Target sequence: MEMKKRISLELRNRSPAEVAELVVDNCVSGDGEVEGLTDEYAELEILSMVNAGLTSLSKLPPLPKLRKLEVSDNAIAGGLDALAEKCPNLTYLNLSGNKIKELSAIEVLQNLKNLKSLDLYNCEVSTLDDYRESVFELLSQLTYLDGYDQEDNEVPDSEADDGEPRPLSV

Starting binder sequence: SREERKARLEIRRAIRYPLFKLKKLFFFEKGLLAEAGLASEESVRRLKEFFKDRALAFVEEVAKDHPRIREQAKKKVERVFEKLQ

Modelled complex:
């Protein structure tokens, strides 16, 4: 299903301004760009476009309240400057299973001052020697990489904050 | 040892990604059942069990040489799928 059509169906009878969460996984982008999102989604906090054939995020509209972006299993290799520009309050970014090959491609994420959690598992960059140390040094604001902090503690599940088990170090 | 710590983290990272995907796939398939008018308490429970069993099998394979990690990851898989609606 085309991304634009899928977004329209997920919207149902709501206006874009009413939507805080949008999940459009397993849709198709014909040109690899985001389509069907506008700056009318001013209240959007959570966006998921997993396995959508994306190669670029350059056509993201301004999403000032976006906190969580899931774009795993796409073909994104770079061009992440759009996130710093359009999604300045992003705290969680999942790029797992994309085509990020080197640290230079994620350097721009330094401009996401609120970025707390980043996933890059199954990207070529995650196979580099000293990968974890290099990413944490590059992104000093980052607490969690691939679900774990520098002390190997697992990121809390914020959707189930009813006392979910902590990492084994306790 | 430091090598054991790195190996444990590597195994935990390797489990986390497929577990995330299986959870996403469960919700996708549940949505298809609902669209077809086939979503029932029983059909959703069966779907949940199917994806849980796939996750448990993956944990067995990835952590076969690390029994403590294997058992802990299995317990996490059970809890994750138990909470799914």
């Amino acid at each position: 299903m085309e991304m634009k059509k899928r977004i329209s169906l997920e919207l149902r009878n709501r206006s874009p301004a009413e939507v805080a969460e949008l999940v459009v996984d397993n849709c198709v982008s014909g040109d690899g760009e985001v389509e069907g999102l506008t700056d009318e989604y001013a209240e959007l906090e959570i966006l998921s476009m997993v396995n959508a054939g994306l190669t670029s995020l350059s056509k993201l509209p301004p999403l000032p309240k976006l906190r969580k972006l899931e774009v795993s299993d796409n073909a994104i290799a770079g061009g992440l400057d759009a996130l710093a520009e359009k999604c300045p309050n992003l705290t969680y970014l999942n790029l797992s299973g994309n085509k990020i090959k080197e640290l230079s491609a994620i350097e721009v994420l330094q401009n996401l001052k609120n970025l707390k959690s980043l996933d890059l598992y199954n990207c070529e960059v995650s196979t580099l020697d000293d990968y974890r140390e290099s990413v944490f040094e590059l992104l000093s604001q980052l607490t969690y990489l691939d679900g774990y902090d520098q002390e190997d503690n697992e990121v809390p599940d914020s959707e189930a904050d009813d006392g979910e088990p902590r990492p084994l170090s306790v | 040892s430091r090598e054991e710590r790195k190996a444990r983290l590597e195994i935990r990272r390797a489990i986390r990604y497929p577990l995330f995907k299986l959870k996403k796939l469960f919700f996708f398939e549940k949505g298809l059942l609902a669209e077809a008018g086939l979503a029932s308490e029983e059909s959703v429970r069966r779907l949940k069990e199917f994806f849980k069993d796939r996750a448990l099998a993956f944990v067995e394979e990835v952590a076969k040489d690390h029994p403590r990690i294997r058992e802990q990851a299995k317990k996490k898989v059970e809890r994750v799928f138990e909470k799914l609606q």

The target is an acidic leucine-rich nuclear phosphoprotein 32 family member, and the binder is an 85-residue helical miniprotein. The site spans the target's strands and neighboring loops, mixing acidic residues (D25, E70, D73, D119, D146, D152) with tyrosines (Y121, Y148) and the basic R132. The binder meets it mainly through helix 1, with helix 3 reaching the target's E154.

All structures and changes in binding described here are computed, and none has been checked by experiment. Each candidate mutates the current lead, initially the starting binder, and is compared with it.

## Candidate 1: position 16

R16->N ranks lower. In helix 1, R16 forms a salt bridge with the target's D119 and lies against D146 and G147. The shorter, neutral asparagine instead hydrogen-bonds to the target's Y148, and the binder shifts. A new bridge from binder K23 to target D161 apparently cannot compensate.

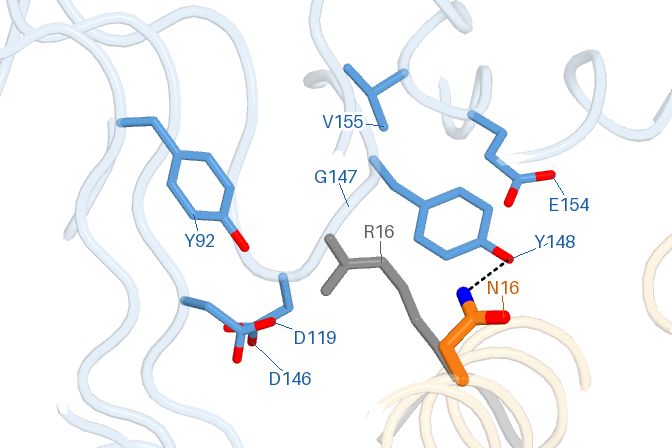
R16->N near target D119, D146, G147 and Y148, with the old side chain gray, the new one orange and target residues blue. These views use one predicted model apiece and draw its polar contacts as dashes; the text counts only contacts that most of the models share.

## Candidate 2: positions 12, 13, 16 and 28

Together, R12->M, R13->E, R16->Y and F28->D are predicted to diminish binding sharply. The originals touch the target's Y148, D146, D119 and N26, respectively, but the mutant cannot be placed reliably. Removing arginines and adding acids plausibly suits this acidic surface poorly, though no single mutation can be blamed.

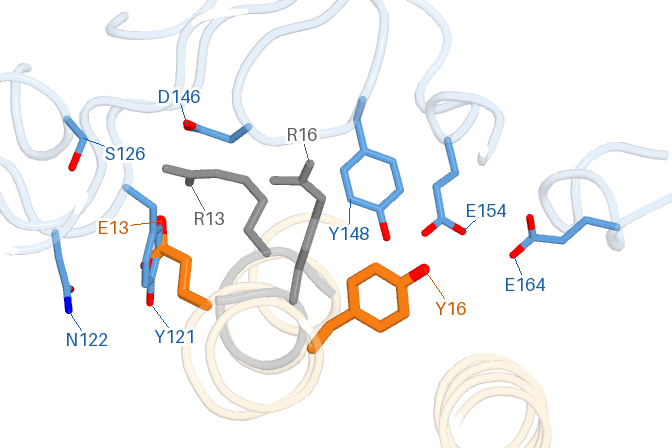
R16->Y and R13->E, overlaid on the lead's pose, near target Y121, D146 and Y148.

## Candidate 3: position 17

Y17->A ranks far lower. This helix 1 tyrosine hydrogen-bonds to the target's D73 and rests its ring against S96, Y121 and N122. With alanine, no dependable binding arrangement emerges, suggesting that the ring, its hydroxyl or both help seat the helix.

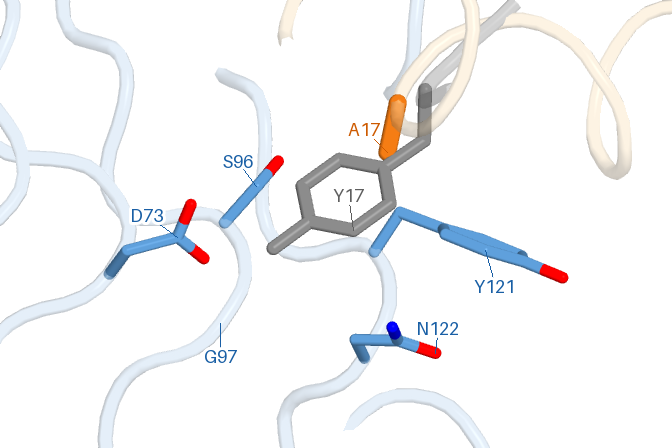
Y17->A, overlaid on the lead's pose, near target D73, S96, Y121 and N122.

## Candidate 4: position 72

With Q72->L, the candidate ranks much lower. Neither side chain at this helix 3 position makes lasting contact with the target. Elsewhere, binder L9 loses touch with target R132, while binder R12 gains a hydrogen bond to target Y148. These small rearrangements do not explain so large a drop.

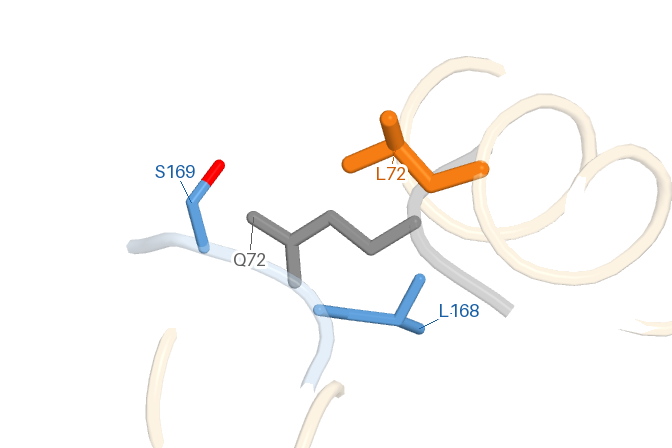
Q72->L with target L168 and S169.

## Candidate 5: positions 5, 12, 28 and 79

Combining R5->T, R12->Y, F28->A and R79->F is predicted to diminish binding greatly. Threonine gives up R5's salt bridge to target D152 and hydrogen bond to the Q150 backbone, while alanine loses F28's contact with target N26. Y12 still meets target Y148, and position 79 remains unengaged. Weakened attachment at both ends of helix 1 is a possible cause.

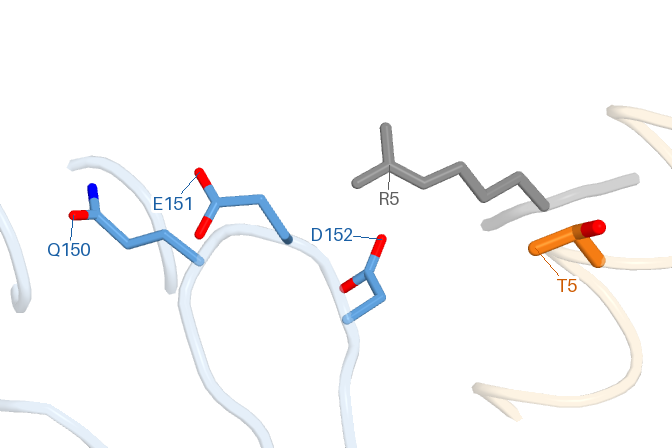
R5->T near target Q150, E151 and D152.

## Candidate 6: position 16

R16->M on its own ranks far lower. Methionine is long and flexible like arginine, but lacks the charge to pair with the target's D119, and the modelled complex becomes uncertain. Alongside the asparagine result, this suggests that length without charge is insufficient here.

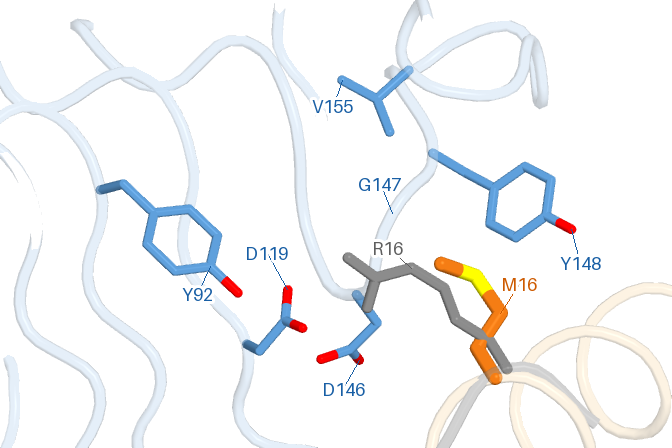
R16->M near target D119, D146 and G147.

## Candidate 7: positions 12, 16, 72 and 79

The set R12->A, R16->K, Q72->F and R79->L falls far down the ranking. Lysine preserves the bridge to target D119, alanine still touches target Y148, and neither helix 3 position engages the target. However, the bridges from binder R13 to target D146 and binder K24 to target E70 disappear. Retaining a charge at position 16 does not protect this combination, though lysine itself may not be responsible.

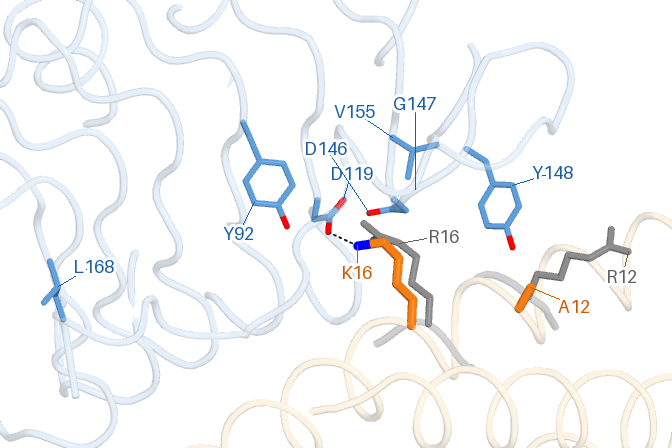
R16->K and R12->A near target D119, D146, G147 and Y148.

## Candidate 8: position 17

A steep loss of binding is predicted for Y17->N. Asparagine can form hydrogen bonds, but has neither tyrosine's reach toward target D73 nor its broad face for target Y121. As with alanine, the binder's placement is unresolved, so a small polar group seems no substitute for the ring.

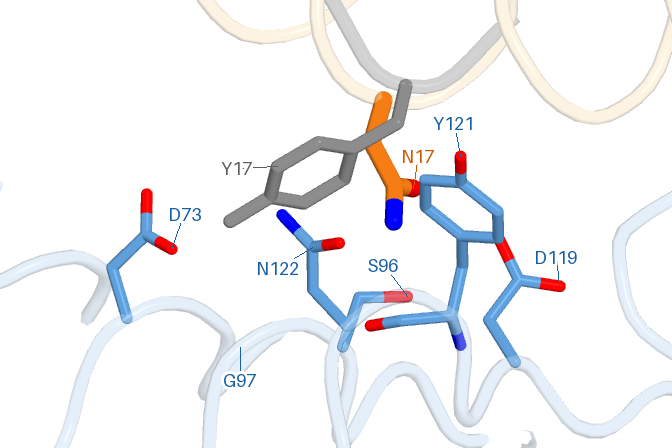
Y17->N, overlaid on the lead's pose, near target D73, S96, Y121 and N122.

## Candidate 9: position 13

R13->I is predicted to boost binding. In helix 1, arginine bridges to the target's D146 but also sits close to its positively charged R132. Isoleucine gives up the bridge, removes that repulsion and keeps contact with target Y121, D146 and Y148. A nonpolar side chain probably suits this spot beside the tyrosines better. This candidate becomes the current lead.

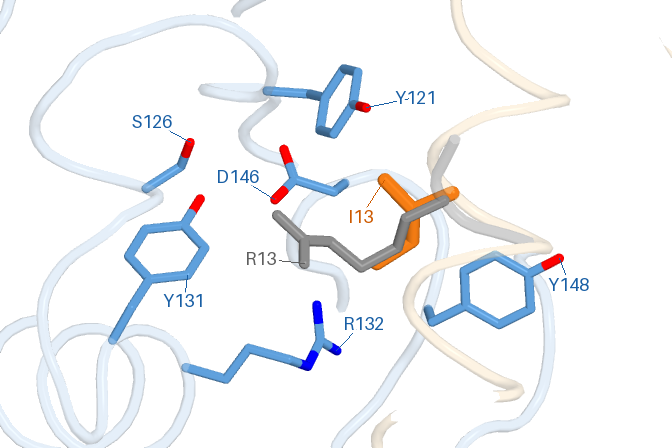
R13->I near target Y121, R132, D146 and Y148.

## Candidate 10: positions 9, 27, 31 and 85

L9->Q, F27->W, G31->D and Q85->M together rank far below the current lead. Glutamine keeps leucine's contact with target R132 but loses Y148 and D152. W27 leans on target R166, D31 forms a salt bridge with it, and M85 brushes it. Binder R8, R12 and R16 also gain bridges, while R5 lets go of target Q150 and D152. Extra salt bridges evidently do not guarantee a higher rank.

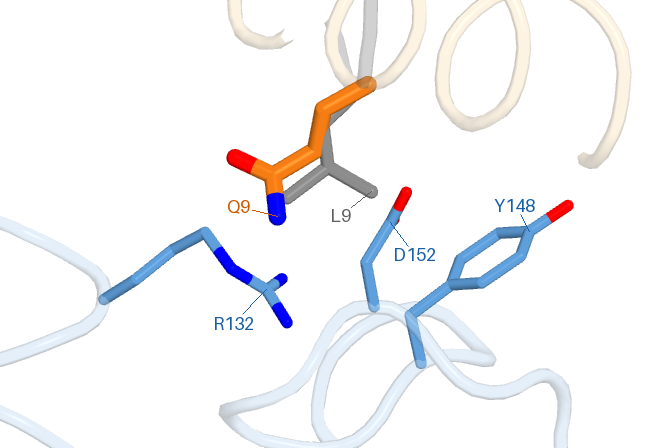
L9->Q near target R132, Y148 and D152.

## Candidate 11: position 24

K24->L is predicted to diminish binding substantially. This helix 1 lysine bridges to the target's D25 and E70 and hydrogen-bonds to S48. Leucine trades that network for contact with target V50, and binder R5 loses its hydrogen bond to target Q150. The acidic pair likely needs a positive partner.

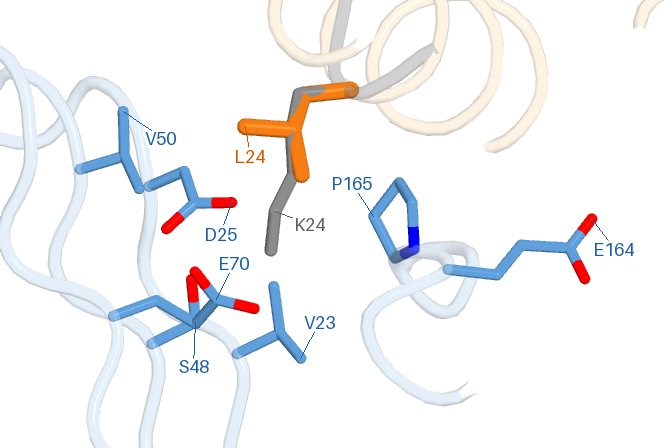
K24->L near target D25, S48, V50 and E70.

## Candidate 12: positions 18, 31, 73 and 83

With P18->Q, G31->R, A73->G and K83->R, the candidate ranks higher. Where glycine only grazed target L168, R31 in helix 1 bridges to target E10 and lies against R6, despite their like charges. R83 in helix 3 retains lysine's bridge to target D157. Positions 18 and 73 remain out of contact, though removing proline could steady helix 1.

Elsewhere, binder F20 gains target V50, while binder K21 loses its bridge to target D73. The credit cannot be divided, and all four mutations pass into the current lead.

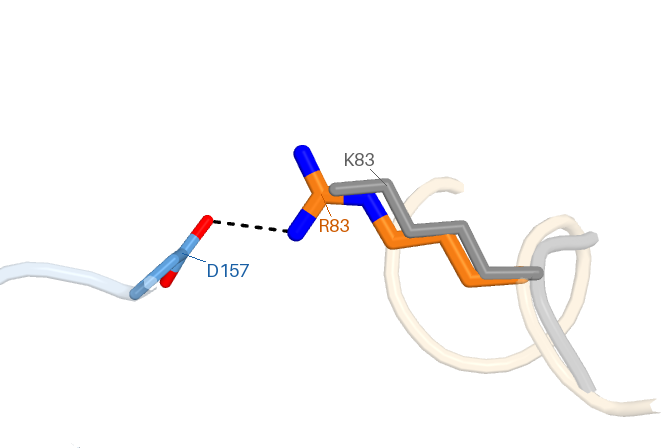
K83->R beside target D157.

## Candidate 13: positions 5, 16, 17 and 76

Making R5->M, R16->H, Y17->A and K76->H at once ranks much lower. Methionine loses the bridge to target D152. The histidines, largely neutral, replace the bridges to target D119 and E154 with hydrogen bonds. Of tyrosine's partners, alanine keeps only target Y121. Y17->A was already costly alone in the starting binder, and the lost charges may add to that.

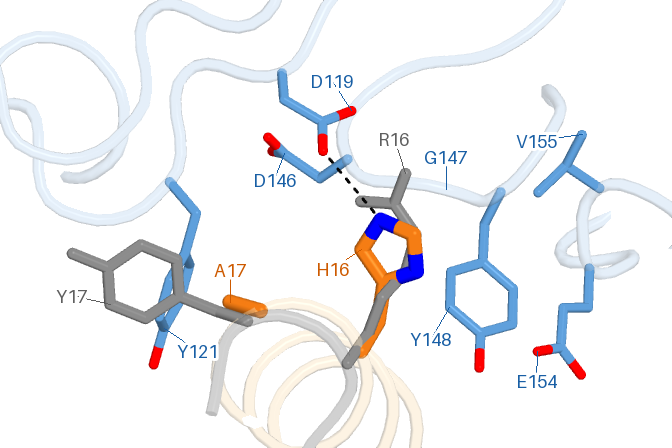
R16->H and Y17->A near target D119, Y121, D146 and G147.

## Candidate 14: position 9

For L9->Y, the prediction is greatly diminished binding. Leucine fits among the target's R132, Y148 and D152. Tyrosine keeps the first two and hydrogen-bonds to R132, but loses D152, while binder R16 loses a hydrogen bond to the target's D146 backbone. The larger, more polar side chain may disturb the fit of helix 1.

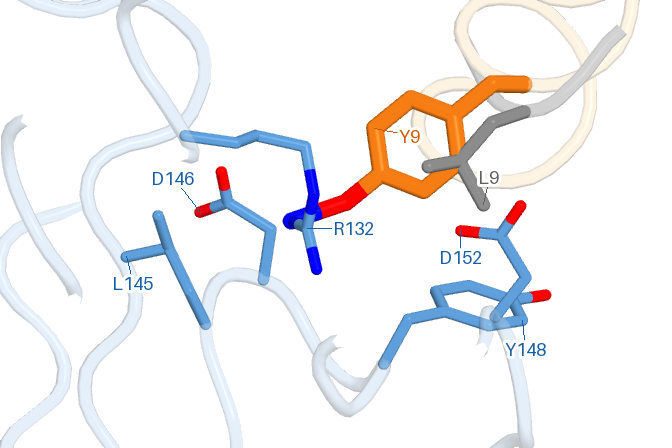
L9->Y near target R132, Y148 and D152.

## Candidate 15: positions 9, 14, 27 and 83

L9->D, A14->G, F27->K and R83->K jointly rank lower. Aspartate loses leucine's contacts and puts a negative charge beside target D152. Glycine loosens alanine's contact with target Y121, K27 loses phenylalanine's contact with target E164, and K83 still bridges to target D157. New contacts from binder K6 and E10 seem not to offset these losses.

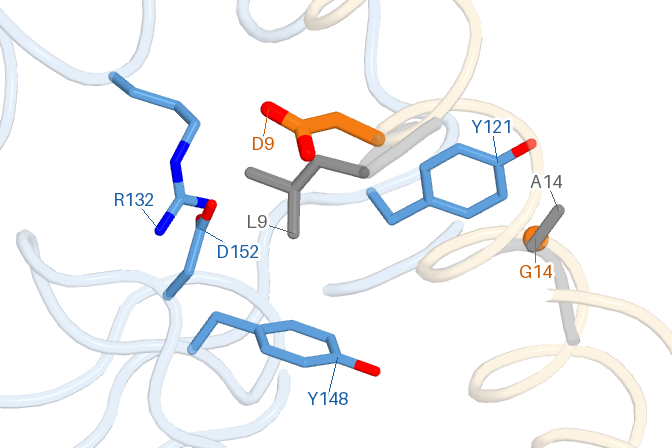
L9->D and A14->G near target Y121, R132, Y148 and D152.

## What the target wants

The best design is candidate 12, which carries R13->I, P18->Q, G31->R, A73->G and K83->R. It ranks far higher than the starting binder, and its interface is predicted with confidence.

Final binder sequence: SREERKARLEIRIAIRYQLFKLKKLFFFEKRLLAEAGLASEESVRRLKEFFKDRALAFVEEVAKDHPRIREQGKKKVERVFERLQ

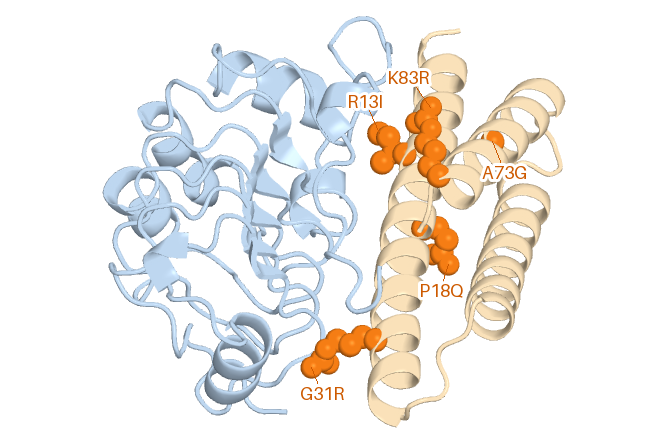
The final complex, with the target pale blue, the binder pale orange and side chains that differ from the start as orange spheres.

The predictions favor a helix 1 that places positive charges against specific target acids: R16 at D119, and K24 at D25 and E70. Between them, they favor Y17, whose ring and hydroxyl meet target Y121 and D73. Near the target's R132 and Y148, they favor medium-sized nonpolar side chains, L9 and I13.

Binder R5, R31, K76, R79 and R83 add salt bridges, and F20, F27 and F28 add packing, although none was tested alone. The predictions argue against neutralizing positions 16 or 24, shrinking 17, putting bulky or polar residues at 9, or keeping a positive charge at 13. Even position 72, with no lasting target contact, cannot be assumed free to change.